Scientist: The target is a DUF371 domain-containing protein from Nitrososphaerota: MLTEEIQFCGHKNIRSLHTRTIEITKDPNLTLNGDCIIGVSATKSCSDLTSAMKNKIRRNRSIVEIDLIVEPFSIKIHGIGNDNLLLTHLHDIVLRKSNFICDRTLCLSCNVSAIQIPRKMIDLLKDPSKQGLLVIGVE

The starting nanobody, numbered sequentially like the target, is: EVQLVESGGGLVQPGGSLTLSCAASGFTIGLFEVAWYRQAPGKKRELVAFISTKGTAFYMDSVKGRFTISRDNAKNSVYLQMNSLRAEDTAVYYCAADNLRVEYESWGQGTLVTVSS

Co-folded model of the target and the binder:
Amino acid sequence: MLTEEIQFCGHKNIRSLHTRTIEITKDPNLTLNGDCIIGVSATKSCSDLTSAMKNKIRRNRSIVEIDLIVEPFSIKIHGIGNDNLLLTHLHDIVLRKSNFICDRTLCLSCNVSAIQIPRKMIDLLKDPSKQGLLVIGVE
Amino acid sequence: EVQLVESGGGLVQPGGSLTLSCAASGFTIGLFEVAWYRQAPGKKRELVAFISTKGTAFYMDSVKGRFTISRDNAKNSVYLQMNSLRAEDTAVYYCAADNLRVEYESWGQGTLVTVSS
Repeated sequence: MLTEEIQFCGHKNIRSLHTRTIEITKDPNLTLNGDCIIGVSATKSCSDLTSAMKNKIRRNRSIVEIDLIVEPFSIKIHGIGNDNLLLTHLHDIVLRKSNFICDRTLCLSCNVSAIQIPRKMIDLLKDPSKQGLLVIGVE
Repeated sequence: EVQLVESGGGLVQPGGSLTLSCAASGFTIGLFEVAWYRQAPGKKRELVAFISTKGTAFYMDSVKGRFTISRDNAKNSVYLQMNSLRAEDTAVYYCAADNLRVEYESWGQGTLVTVSS
């Protein structure tokens, strides 16, 4: 399994209420309108993923396993890769329950969206000094 | 009613051209990212082209140089200009729009393009 880690920070405006997506972004700023965003100041975007990781994700029916870690808690998210995924966005990564592809879409048909992330984890992420980790794994 | 409606499909000879329209009603399409997809009989739906809210376009390799995606916000529409059409371009073409901030994703019902060889 190839893995890649992305670190991100909390923010006071994280609400994590979006019913269809999860997003992390390199942008340090977040307004109350970003219901999909669970982390800011991320160390990588879609474009920053290694070529090896992008190639594995850009395969039809590839299983994308994602560990979201906000110590001491973690959850597993899984989705499906696709050979049409662009993986070109300079700032964002979006996990989608749907099959919509844009330049920030990492994976499709995800089993978890922002609203389904345990509130105990989201409450920790409302602290700007808190860090989280997104671990992407693809066979 | 909120919807996307594709139009402009039809029968065309190889080497010909068509313009597809994706018209939005009930929402402002200029605030949405828009993509065109196609699905040939017995095949999976595939991305064709994408346009951001800022007008940046991206094309899959199979259509690059032949197809152009564009916006006309005054007409609340997105277009796919298809030139140098080939038999393998035969498919039902769908437009889709997404805006993460308003939690809205919409798909059209499709328009058929047939390129007879």

Colleague: All structures and changes in binding here are computed rather than measured.

Scientist: The binder's D98, in CDR3, forms a salt bridge with target R96 and rests against target F100. Does D98R reduce predicted binding?

Colleague: Yes, sharply. No reliable complex emerges, probably because arginine replaces attraction to the target's R96 with repulsion and extra bulk.

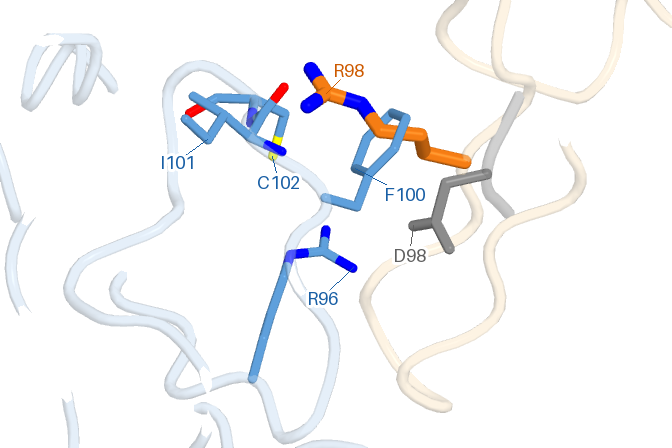
D98R overlaid on the earlier pose, with the old side chain gray, the new one orange, and target R96, F100, I101 and C102 blue. These views use one predicted model apiece and draw its polar contacts as dashes; a bond that most other predictions lack is treated as absent in the text.

Scientist: The binder's E33, in CDR1, pairs with target R104 but lies near the negative target D103. True or false: E33D would favor binding.

Colleague: True, as predicted, so E33D is carried forward. Both charge interactions persist, and binder F58 gains contact with target T88. The shorter acid may hold the salt bridge while letting the surfaces fit more closely.

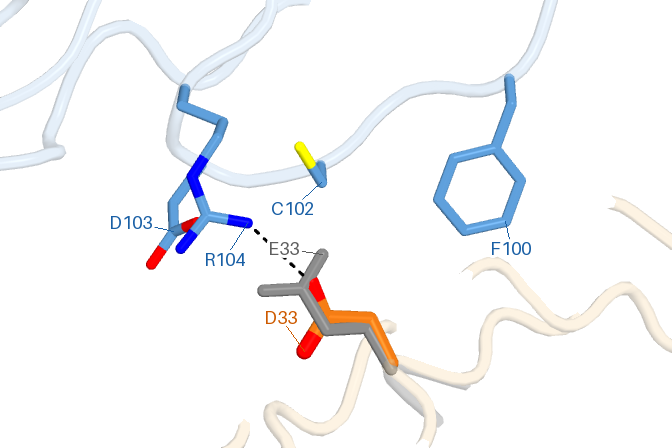
E33D with target F100, C102, D103 and R104.

Scientist: The binder's A97, in CDR3, only grazes target F100. Is the A97Y variant predicted to bind more strongly?

Colleague: No, it appears to bind far more weakly, with no dependable placement on the target. There may be too little room for a ring.

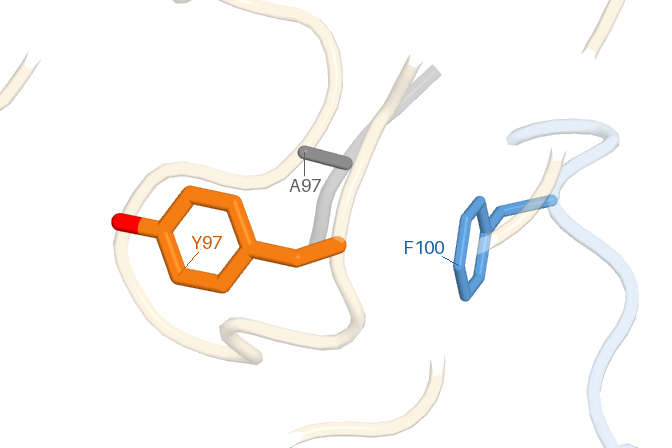
A97Y beside target F100.

Scientist: The binder's E103, in CDR3, lies against target H18 and T19, hydrogen bonding to the latter's side chain and backbone. Up, down, or flat: how does E103L affect binding?

Colleague: Down, steeply, in the prediction, and the binding geometry becomes uncertain. Leucine's side chain cannot make those hydrogen bonds, which likely matters.

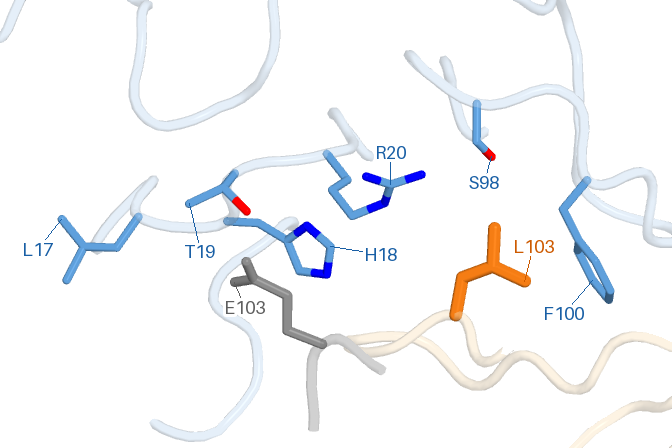
E103L overlaid on the earlier pose, with target H18, T19 and R20.

Scientist: I'm thinking about a polar residue for that contact with target T19, E103S. Worth it?

Colleague: Probably not; binding is predicted to fall a long way, with no convincing complex. Serine can hydrogen bond, but it lacks glutamate's charge and may be too short to reach.

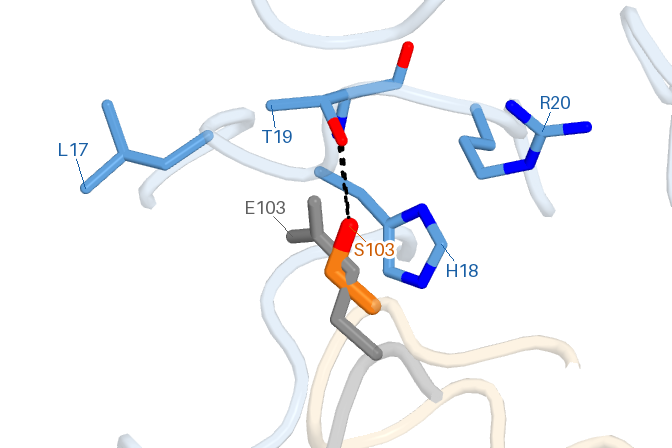
E103S with target L17, H18, T19 and R20.

Scientist: The binder's F50, in CDR2, sits against target L86, C102 and D103. Does F50Y reduce binding?

Colleague: Yes, the predicted loss is large, and the pose is unresolved. The added hydroxyl may crowd this patch or be buried without a partner.

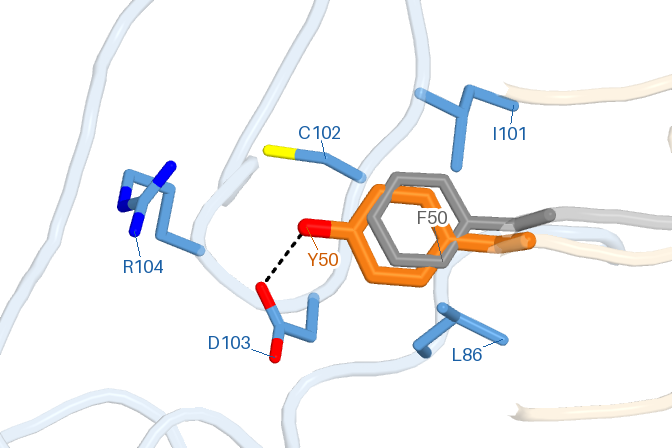
F50Y with target L86, C102 and D103.

Scientist: True or false: F50R, replacing that same ring beside target D103, would favor binding.

Colleague: False; it is expected to disfavor binding strongly, and no trustworthy arrangement appears. Despite the nearby acid, this spot seems to need a wholly nonpolar ring.

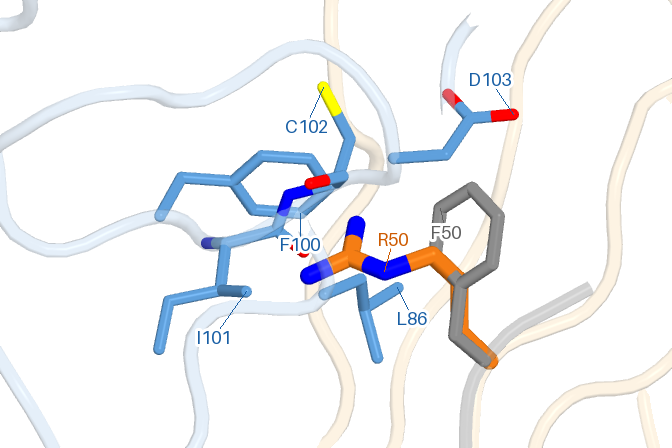
F50R overlaid on the earlier pose, with target L86, C102 and D103.

Scientist: Back to the binder's D98, which contacts target R96 and F100. Is D98S predicted to bind more strongly?

Colleague: No, it appears weaker. Serine still touches target F100, but the salt bridge becomes a hydrogen bond, and binder F58 loses target T88. A neutral partner probably holds the arginine less firmly.

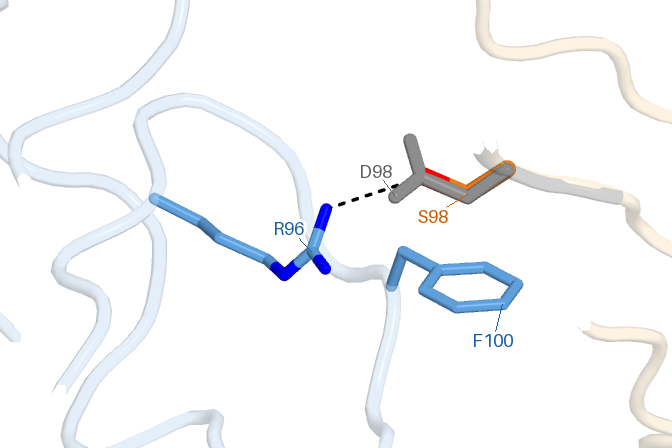
D98S with target R96 and F100.

Scientist: D98E keeps the charge that pairs with target R96. Is binding up, down, or flat?

Colleague: Down, by prediction. The salt bridge and contact with target F100 survive, but binder W107 no longer touches that ring. The extra length may disturb the packing around it.

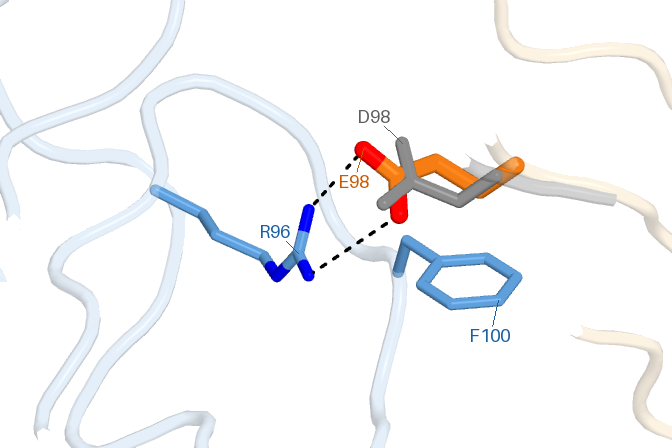
D98E with target R96 and F100.

Scientist: The binder's D33 pairs with target R104, close to target D103. Is D33Q worth it?

Colleague: Probably not; binding is predicted to fall. Glutamine touches target F100 and C102, and binder A35 also meets that ring. But the salt bridge goes, binder F58 loses target T88, and binder E103 loses target H18 and its bond to the target's T19 backbone. These losses apparently outweigh any relief from repulsion.

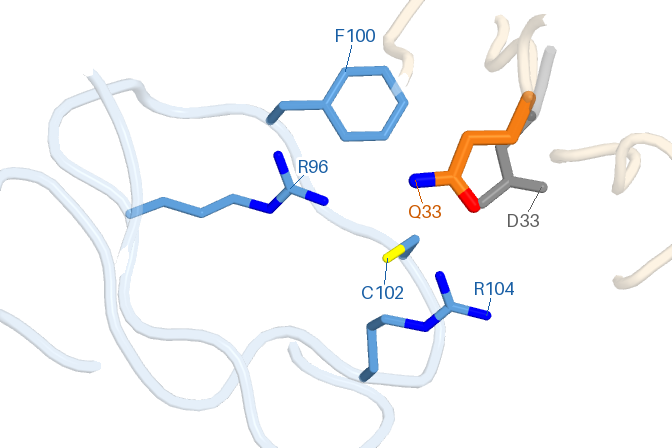
D33Q with target R96, F100, C102 and R104.

Scientist: The binder's L100, in CDR3, nestles against target T21, C36 and V94, while its backbone hydrogen bonds to target H18. Does L100Q reduce binding?

Colleague: Yes, modelled binding drops greatly in this design. Lost nonpolar packing could contribute, but without a reliable complex the cause is unclear.

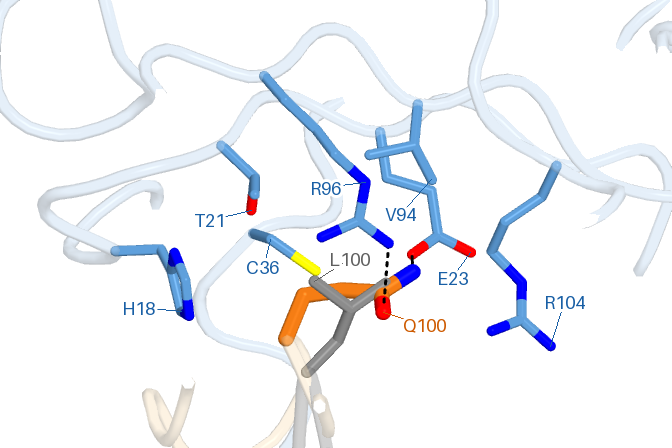
L100Q with target H18, T21, C36 and V94.

Scientist: True or false: A97F, enlarging the binder alanine that brushes target F100, would favor binding.

Colleague: False; it is predicted to be much weaker, with no settled pose. Phenylalanine fares like tyrosine, suggesting that bulk is the problem rather than the hydroxyl.

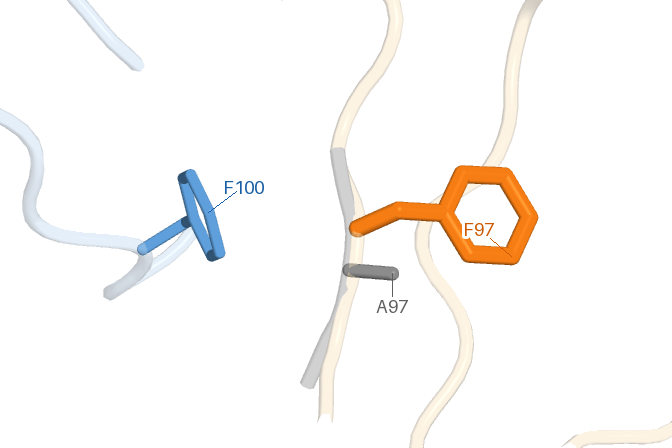
A97F beside target F100.

Scientist: D98F puts a ring where the binder's aspartate meets target R96 and F100. Is it predicted to bind more strongly?

Colleague: No, it appears far weaker and finds no credible fit. Phenylalanine cannot form the salt bridge and probably crowds the site too.

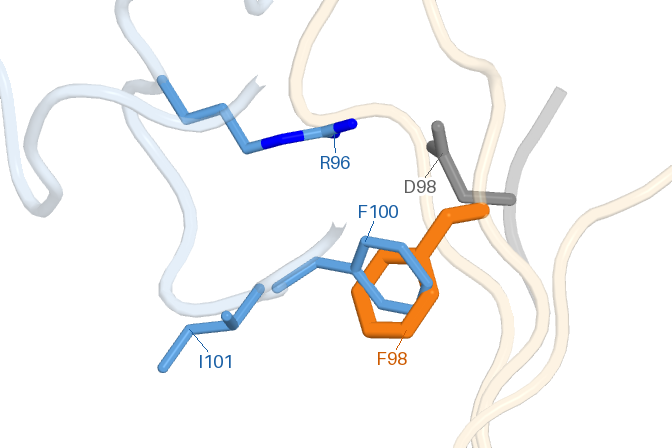
D98F overlaid on the earlier pose, with target R96, F100 and I101.

Scientist: Up, down, or flat for L100Y, replacing the binder leucine against target T21, C36 and V94?

Colleague: Predicted binding is far down, and the binder's placement is uncertain. A long, rigid ring may not fit where leucine does.

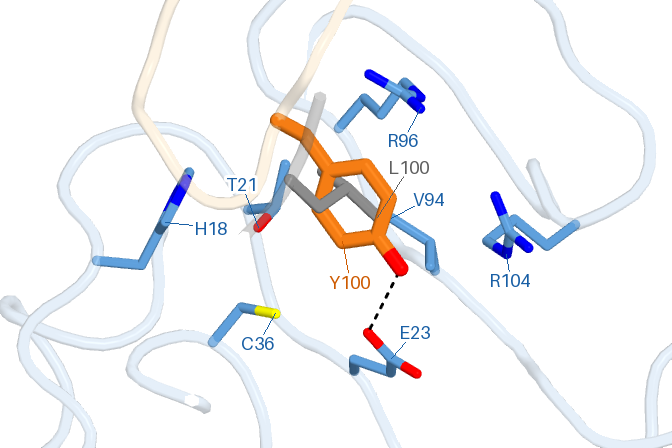
L100Y with target H18, T21, C36 and V94.

Scientist: The binder's F58, in CDR2, leans on target L86 and T88. I'm thinking about F58Q. Worth it?

Colleague: Probably, yes. A large gain in binding is predicted, making E33D+F58Q the best design so far. Glutamine keeps both contacts and adds a hydrogen bond to target T88, while binder K44 gains a salt bridge with target D83. An amide likely suits this partly polar patch better than a ring.

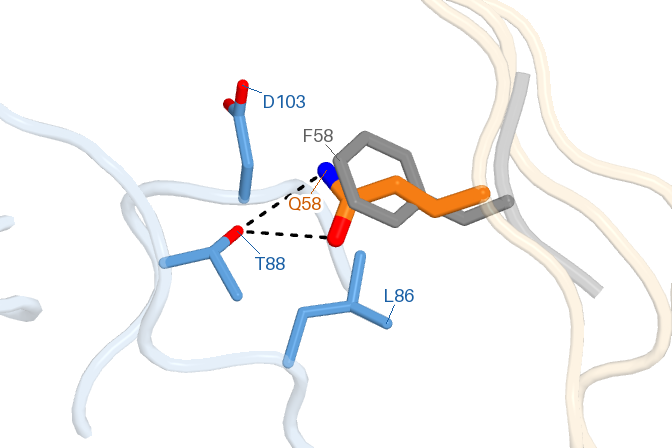
F58Q with target L86, T88 and D103.

Scientist: Does Q58S, shortening the side chain that now reaches target L86 and T88, reduce binding?

Colleague: Yes, it reduces predicted binding. Serine keeps target L86 but loses both packing and hydrogen bonding with target T88, so reach seems to matter alongside polarity.

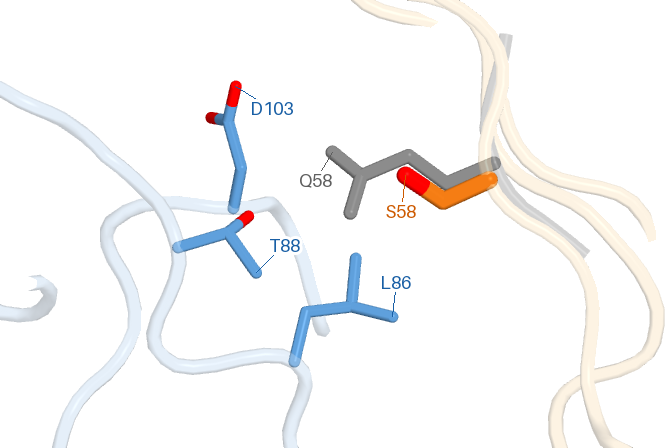
Q58S with target L86, T88 and D103.

Scientist: The binder's L100 now touches target T21 and C36, with its backbone bonded to target H18. True or false: relative to the best design so far, L100Q would favor binding.

Colleague: False; predicted binding is about the same, so leucine stays. Glutamine keeps the backbone bond, touches target C36 and V94, and hydrogen bonds to target T21, E23 and R104. Binder K44 loses target D83 and sits near the positive target R61. The new bonds may only offset the cost of burying an amide. This mutation was very damaging before F58Q, so a better anchor elsewhere may make it tolerable.

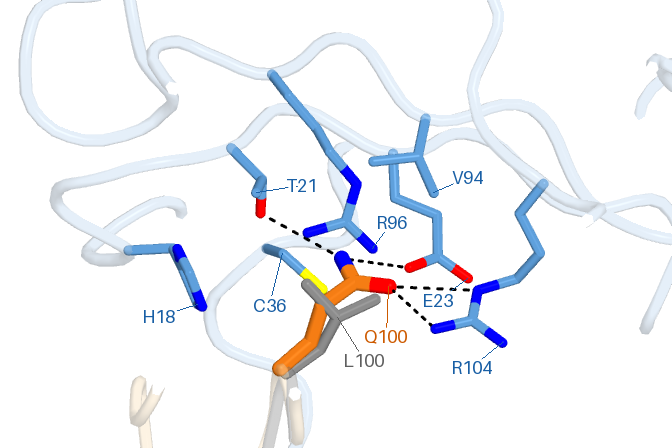
L100Q with target T21, E23, C36, V94 and R104.

Scientist: The binder's Y104, in CDR3, has no consistent contact with the target. Is Y104L predicted to bind more strongly?

Colleague: Yes, it appears stronger, and the mutation is kept. Leucine just skims target R20, and binder K44 loses its salt bridge with target D83, so the contacts don't explain the gain.

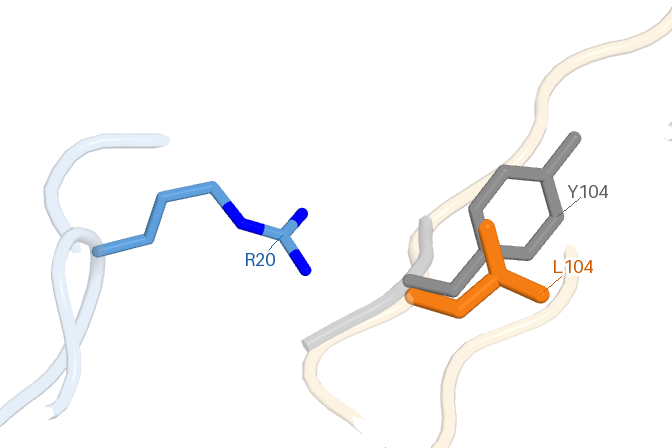
Y104L beside target R20.

Scientist: Which design is best overall?

Colleague: E33D+F58Q+Y104L, which has a confidently modelled interface and is predicted to bind far better than the start: EVQLVESGGGLVQPGGSLTLSCAASGFTIGLFDVAWYRQAPGKKRELVAFISTKGTAQYMDSVKGRFTISRDNAKNSVYLQMNSLRAEDTAVYYCAADNLRVELESWGQGTLVTVSS

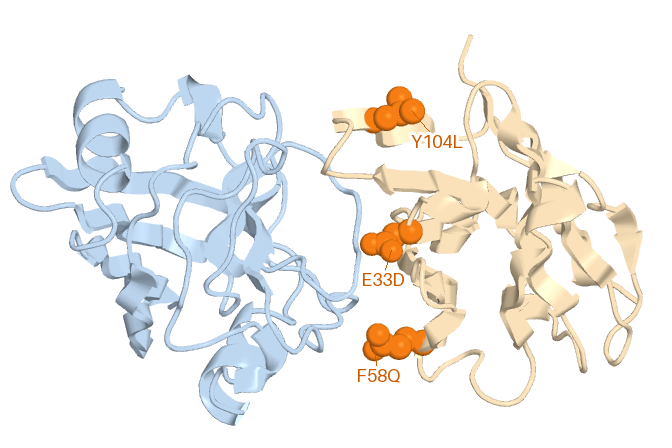
The whole complex, with the target pale blue, the binder pale orange, and the E33D, F58Q and Y104L side chains as orange spheres.

Scientist: What does this target want from a binder?

Colleague: The predictions favor short acids at binder positions 33 and 98, paired with target R104 and R96 respectively. They favor longer polar side chains at the threonines, with binder Q58 reaching target T88 and binder E103 reaching target T19.

For packing, they favor binder F50 against target L86 and C102, and binder L100 against target T21 and C36. Leucine also outranks tyrosine at binder 104, for unclear reasons. Binder A96, E105 and W107 surround target F100, while the binder's framework residues Y37, L47 and M60 meet target I101, N84 and L86, though no variant tests these positions.

The predictions argue against rings at binder 97, tyrosine or arginine at 50, tyrosine at 100, serine at 58, serine or leucine at 103, and lengthening or neutralizing either aspartate. Glutamine at binder 100 is tolerated only with F58Q present, and even then offers no expected gain.